A cysteine sits in a surface loop of our target, the HTH LytTR-type domain-containing protein from Collinsella, and the nanobody we start with gathers several residues around it.

The target sequence: MAQKHLTVQSGNALICLPLESIRYLESRRHYLIVHARCGTFRIRGKISEYAERLVCAGFVRTHRCYLVRIASDVKIRTVEVELADGTRIPVGRSYRETLLQVNS

The starting nanobody: QVQLQESGGGLVQAGGSLRLSCAASGNSVAQNNMGWYRQAPGKEREFVAAILILGITQYADSVKGRFTISRDNAKNTVYLQMNSLKPEDTAVYYCASGGLDYWGQGTQVTVSS

Numbering runs sequentially along each chain, with no antibody scheme. Our cysteine is target Cys56, and the binder meets it with Asn33, Tyr37 and Gly99. Next door, target Val55 lies against the binder's Phe47, Ala50, Leu52 and Gln58, while the tip of CDR2 reaches target Ile70 and Val102. All structures and verdicts here come from prediction, not from measurement.

Each round mutates the current lead, the best binder so far, and is compared with it.

## Round 1: Leu100

We begin in CDR3 with p.Leu100Asp. The leucine only grazes target Ala2, Gln3 and Lys4. The calculation is indifferent, so we keep the starting design. The aspartate just brushes Ala2, and binder Gln58 gains a hydrogen bond to the backbone of target Phe59. In this design, position 100 seems too peripheral for the charge to matter.

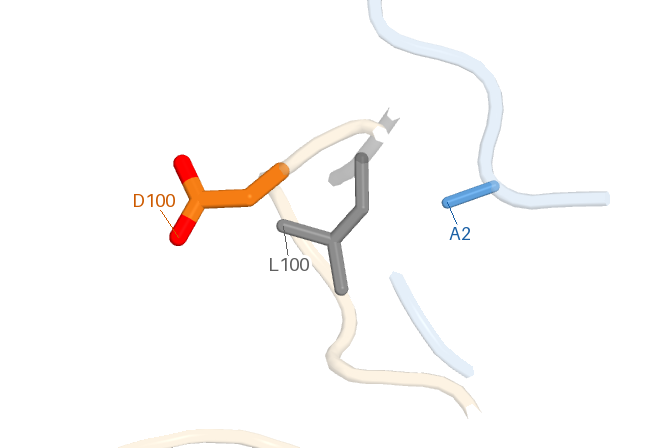
p.Leu100Asp near target Ala2, with the old side chain gray, the new one orange and target residues blue. Only one of the repeated predictions is pictured each time, with dashes for its possible hydrogen bonds; the text counts only contacts that most of the models share.

## Round 2: Leu52 and Leu100

Now take p.Leu52Arg with p.Leu100Phe. Leu52, in CDR2, rests on target Val55 and Gly58, while Leu100 skims the target's N-terminus. The pair is disfavored by the calculation and dropped. No reliable pose emerges. Arginine may suit that nonpolar contact poorly, but we cannot separate its effect from the phenylalanine's.

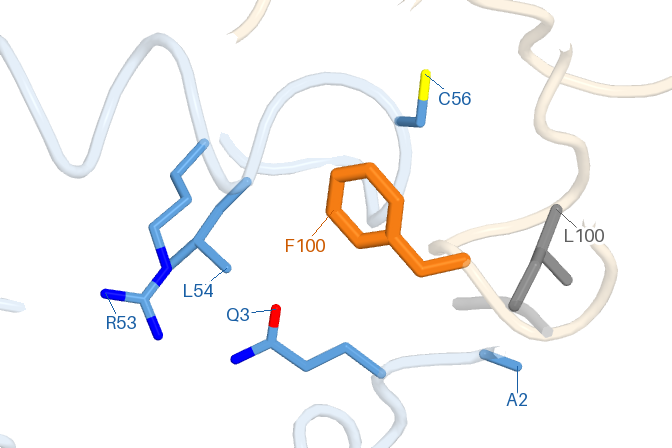
p.Leu100Phe with target Ala2, Gln3, Arg53, Leu54 and Cys56.

## Round 3: Asn33 and Leu52

Here we combine p.Asn33Glu and p.Leu52Tyr. Asn33, in CDR1, touches target Cys56 and hydrogen-bonds to its backbone; Leu52 covers target Val55 and Gly58. The modelled interaction gets much weaker, and the lead stands. The binder's placement is uncertain. Glutamate cannot donate a hydrogen bond as asparagine can, and tyrosine may crowd the loop; either could contribute.

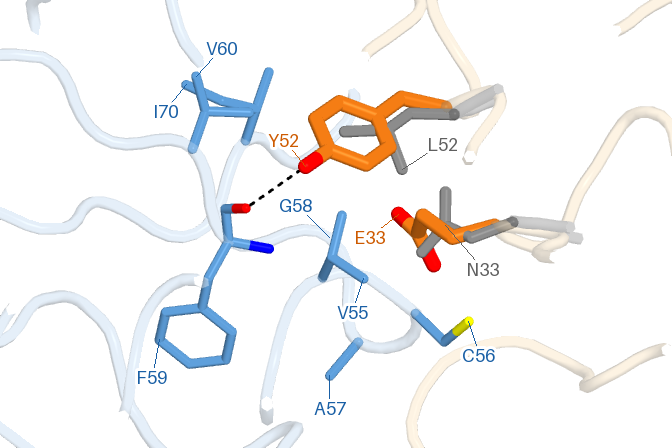
p.Leu52Tyr and p.Asn33Glu beside target Val55 through Val60, and Ile70.

## Round 4: Ala50, Leu52 and Asp101

This round joins p.Ala50Ser, p.Leu52Tyr and p.Asp101Tyr. Ala50 and Leu52 share target Val55, and Asp101 lies against target Lys4. The calculation strongly disfavors the trio, which we discard. Again there is no trustworthy pose. Changing Leu52 is the common thread in these unplaced variants, which makes it a suspect, though it has never changed alone.

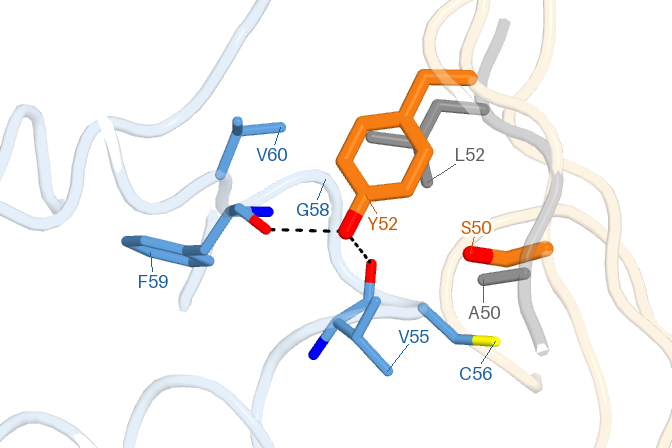
p.Leu52Tyr and p.Ala50Ser with target Val55, Cys56, Gly58, Phe59 and Val60.

## Round 5: Leu54 and Asp101

Next come p.Leu54Phe and p.Asp101Ala. Leu54 contacts target Ile70 and Val102, and Asp101 contacts target Lys4. The modelled interaction is essentially unchanged, and so is our lead. Phenylalanine keeps the leucine's partners and adds target Ser72 and Ile76, but alanine hardly reaches Lys4, and binder Thr57 loses its backbone hydrogen bond to target Gln101. Gains and losses may cancel.

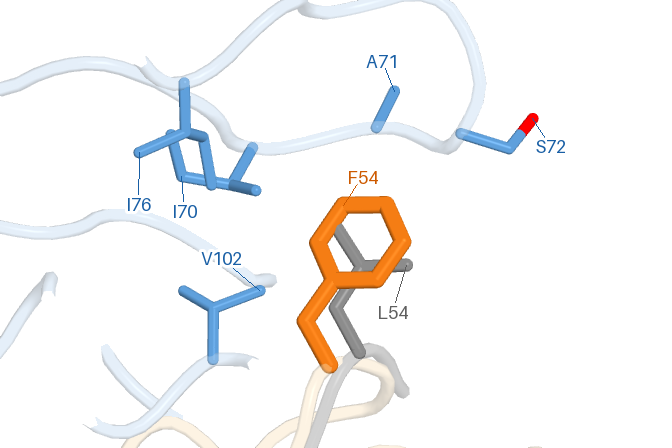
p.Leu54Phe among target Ile70, Ala71, Ser72, Ile76 and Val102.

## Round 6: Thr57 and Gly99

Consider p.Thr57Arg with p.Gly99Tyr. Thr57 hydrogen-bonds to target Gln101, and Gly99 makes a backbone-to-backbone hydrogen bond with target Cys56. This pair is favored by the calculation and becomes the current lead.

Arg57 only skims target Thr98 and Gln101. Tyr99, however, lies against target Leu19, Glu20 and Ala57 and hydrogen-bonds to target Arg69. Its ring covers surface that glycine cannot reach, so it is the likelier contributor, although neither mutation is tested alone.

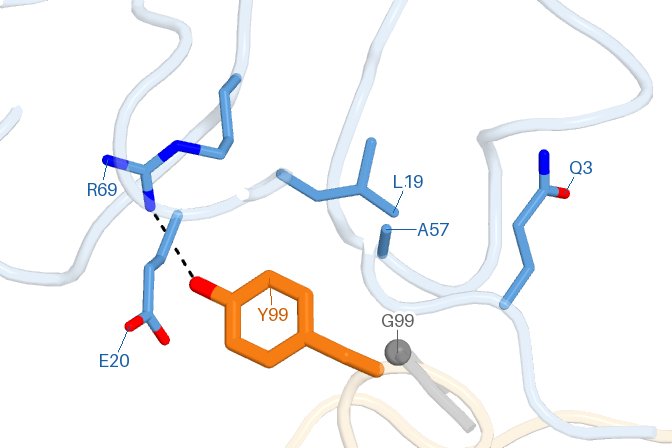
p.Gly99Tyr with target Gln3, Leu19, Glu20, Ala57 and Arg69.

## Round 7: Gly98

We try a single mutation, p.Gly98Leu, at a CDR3 glycine that brushes target Cys56 and Ala57. The modelled interaction gets weaker, so glycine stays. Leucine does settle on Cys56, but binder Tyr37 and Leu100 lose that contact. Binder Tyr99 leaves target Leu19, while gaining a hydrogen bond to target Glu20. A side chain here probably displaces its neighbors.

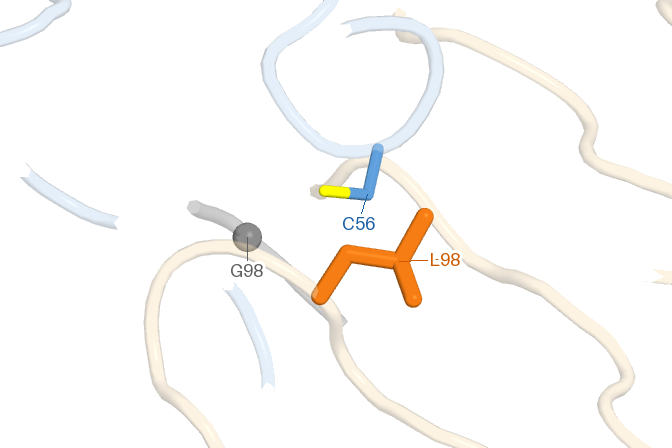
p.Gly98Leu beside target Cys56.

## Round 8: Gly98 and Tyr99

Staying in CDR3, we pair p.Gly98Ile with p.Tyr99Asp. The glycine sits lightly by target Cys56, and the tyrosine engages target Leu19, Glu20, Ala57 and Arg69. The combination is heavily disfavored by the calculation and set aside. With no dependable pose, we can only infer: isoleucine may crowd the loop, while aspartate removes the ring and could bring negative charge near Glu20.

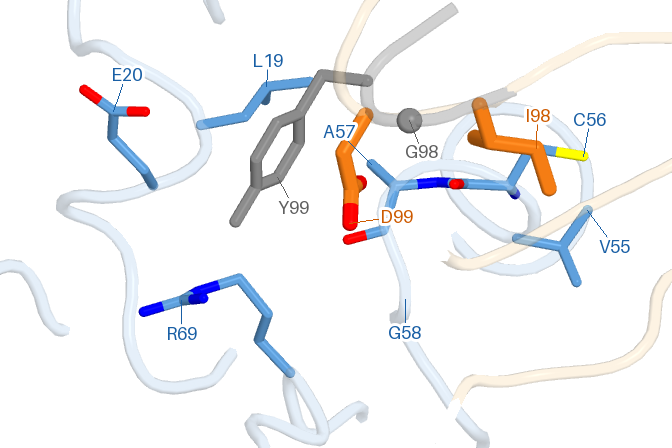
p.Tyr99Asp and p.Gly98Ile laid onto the earlier design's pose, with target Leu19, Glu20, Val55 through Gly58, and Arg69.

## Round 9: Leu52, Gly55 and Tyr99

The mutations are p.Leu52Phe, p.Gly55Arg and p.Tyr99Gln. Leu52 rests on target Gly58, Gly55 grazes target Gln101 and Val102, and Tyr99 spans the patch around target Leu19. The modelled interaction weakens sharply, and the lead is retained. The complex cannot be placed with confidence. Extra bulk in CDR2 and loss of the CDR3 ring are both plausible causes.

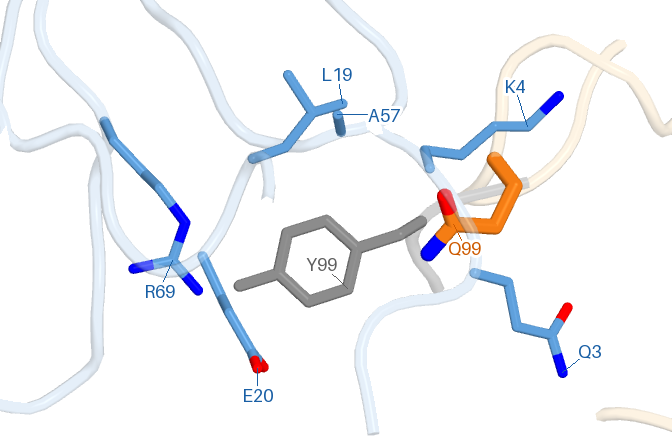
p.Tyr99Gln with target Gln3, Lys4, Leu19, Glu20, Ala57 and Arg69.

## Round 10: Leu54

We turn to p.Leu54Asn, where the leucine currently leans on target Ile70. The calculation strongly favors it, and we have a new lead.

Asn54 touches target Val102, and its backbone hydrogen-bonds to that of target Asn103. Binder Ile56 moves from target Ile70 to Leu99, binder Arg57 makes a backbone hydrogen bond to target Gln101, and binder Ala50 meets target Val55. Asparagine is comfortable in tight turns, so it may let CDR2 settle against the target's C-terminal helix.

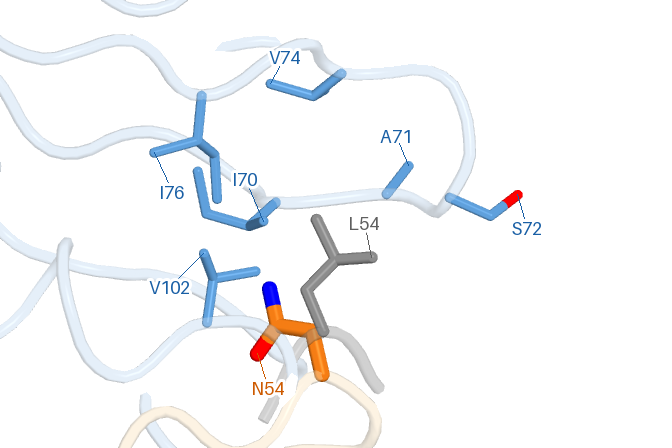
p.Leu54Asn with target Ile70, Ala71, Ser72, Val74, Ile76 and Val102.

## Round 11: Asn33

What about p.Asn33Ile? The asparagine contacts target Cys56 and hydrogen-bonds to its backbone. The modelled interaction becomes far weaker, and we keep asparagine. Isoleucine touches target Cys56 and Ala57, but its side chain cannot hydrogen-bond. Binder Ala50 also loses target Val55, and binder Tyr99 loses a backbone bond to target Gln3. Position 33 appears to need a polar partner for the target's backbone.

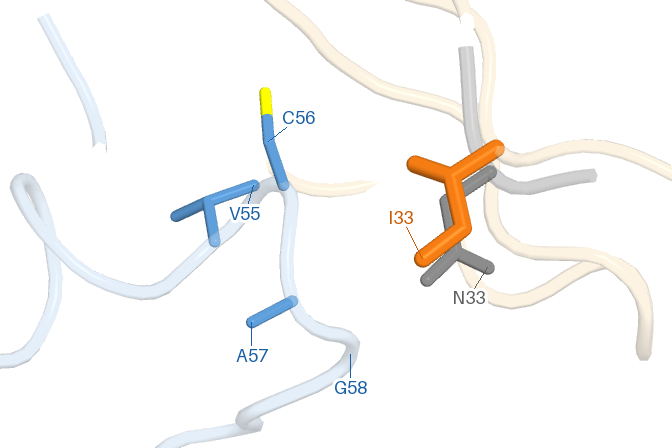
p.Asn33Ile beside target Val55, Cys56, Ala57 and Gly58.

## Round 12: Asn54, Gly98 and Leu100

Now we apply p.Asn54Ser, p.Gly98Ala and p.Leu100Asn. Asn54 engages target Val102 and Asn103, Gly98 brushes target Cys56 and Ala57, and Leu100 lies on target Gln3 and Cys56. The set is strongly disfavored by the calculation and goes no further.

Serine keeps the backbone bond to Asn103 but loses the Val102 contact. Ala98 and Asn100 make only glancing contacts, and binder Ile56 leaves target Leu99. Looser packing in both loops is a plausible explanation.

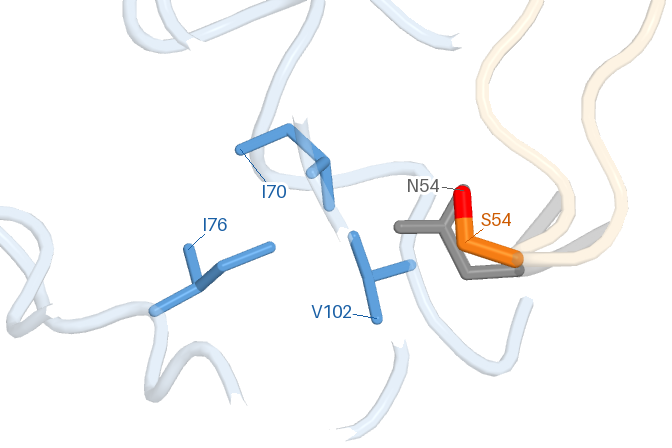
p.Asn54Ser with target Ile70, Ile76 and Val102.

## Round 13: Asn33, Ile56 and Tyr99

Take p.Asn33His, p.Ile56Phe and p.Tyr99Arg together. Asn33 bonds to target Cys56, and Ile56 nestles among target Val60, Leu99 and Val102. Tyr99 now contacts target Gln3, Lys4, Leu19 and Ala57. The modelled interaction gets much weaker, leaving the lead in place. No convincing pose is found. Phenylalanine might overfill its niche, or arginine might be repelled by Lys4, but we cannot assign blame.

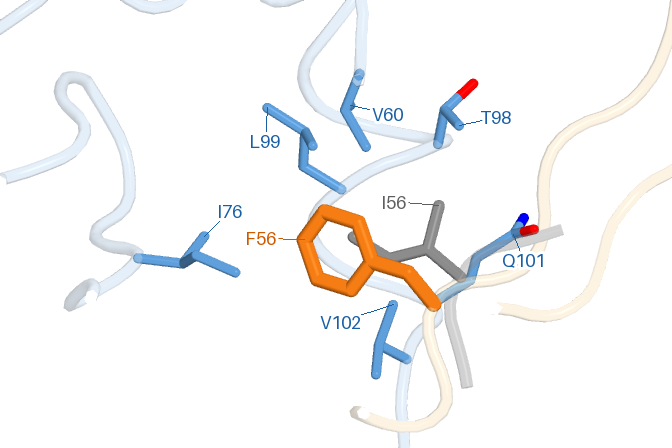
p.Ile56Phe with target Val60, Ile76, Thr98, Leu99, Gln101 and Val102.

## Round 14: Asn33, Ala50 and Gly55

Here p.Asn33His comes with p.Ala50Ile and p.Gly55Asn. Asn33 bonds to target Cys56, Ala50 touches target Val55, and Gly55 skims target Gln101 and Ser104. The modelled interaction gets stronger, and all three mutations enter the current lead.

His33 rests on target Gly58 and hydrogen-bonds to the backbone of target Ile70. Ile50 covers Val55 and Cys56, while Asn55 stays peripheral. Binder Leu52 gains Ile70, and binder Ile53 gains target Ala71 and Ser72. Fuller packing may outweigh the losses, which include binder Asn54's bond to target Asn103, so that bond seems dispensable. No single mutation earns the credit, but histidine is evidently acceptable in this company.

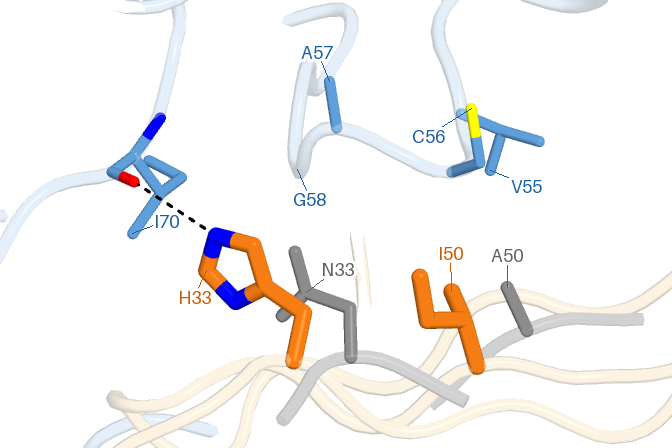
p.Asn33His and p.Ala50Ile with target Val55 through Gly58, and Ile70.

## Round 15: Asn54 and Arg57

We test p.Asn54Tyr with p.Arg57Tyr. Asn54 touches target Ile70 and Val102, and Arg57 hydrogen-bonds to target Gln101 and Ser104. The calculation disfavors this pair by a wide margin, so the lead holds.

Tyr54 reaches target Ile70, Val74 and Ile76 and bonds to the backbones of target Ser72 and Val74. Tyr57 still touches Gln101 but makes neither of arginine's bonds. Binder Ile50 loses target Val55, and binder Ile56 loses Val102. The new contacts seem to come at the expense of more useful ones.

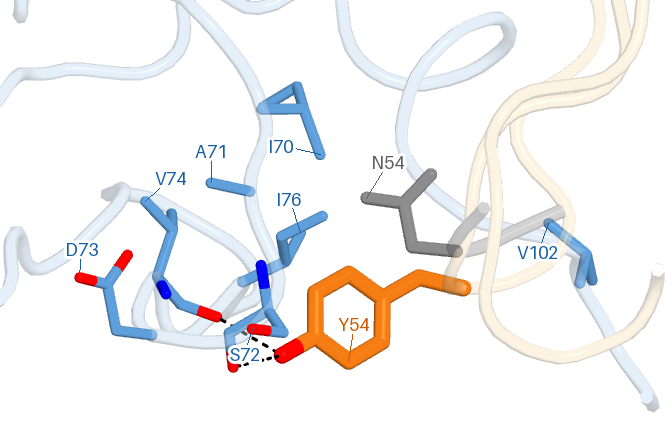
p.Asn54Tyr with target Ile70 through Val74, Ile76 and Val102.

## Round 16: Ile50, Gly98 and Leu100

This round brings p.Ile50Ala, p.Gly98Gln and p.Leu100Gly. Ile50 covers target Val55 and Cys56, Leu100 also rests on Cys56, and Gly98 grazes it. The modelled interaction is far weaker, and the variant is dropped. Ala50 and Gln98 find no steady partner, and Gly100 merely brushes target Ala2. Uncovering the cysteine probably hurts, though the glutamine may also disturb CDR3.

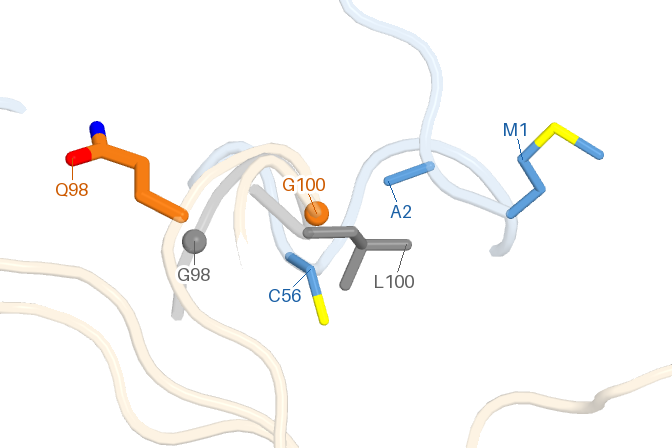
p.Leu100Gly and p.Gly98Gln with target Met1, Ala2 and Cys56.

## The design and its target

The best design overall comes from round 14 and carries p.Asn33His, p.Ala50Ile, p.Leu54Asn, p.Gly55Asn, p.Thr57Arg and p.Gly99Tyr. The calculation favors it strongly over the start, and its interface is predicted with confidence.

Its sequence: QVQLQESGGGLVQAGGSLRLSCAASGNSVAQNHMGWYRQAPGKEREFVAIILINNIRQYADSVKGRFTISRDNAKNTVYLQMNSLKPEDTAVYYCASGYLDYWGQGTQVTVSS

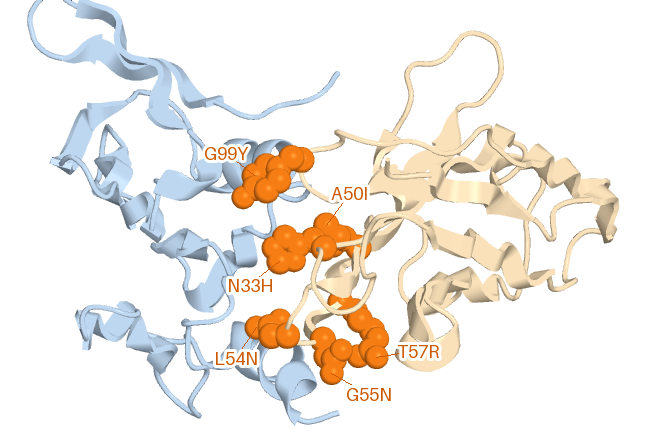
The whole final complex, with the target pale blue, the binder pale orange and side chains that differ from the start as orange spheres.

So what does this target want? The predictions favor nonpolar cover for its Val55–Gly58 loop, supplied by binder Phe47, Ile50, Leu52 and Leu100. At binder position 33, they favor a side chain that can hydrogen-bond to the target's backbone, such as asparagine or histidine.

Along CDR2, they favor a compact asparagine at 54, the clearest single gain. The best design also sets Ile56 against target Val60, Leu99 and Val102, and gives Arg57 hydrogen bonds to target Gln101 and Ser104. In CDR3, the favored arrangement is glycine at 98 followed by tyrosine, whose ring lies on target Lys4, Leu19 and Ala57, with binder Asp101 forming a salt bridge to Lys4.

The predictions argue against isoleucine at binder position 33 and a bulky side chain at 98. More tentatively, since these changes only come in combinations, they argue against aromatic or charged replacements for Leu52 and against giving up Tyr99. They favor added bulk only where the neighbors can keep their hold on the target.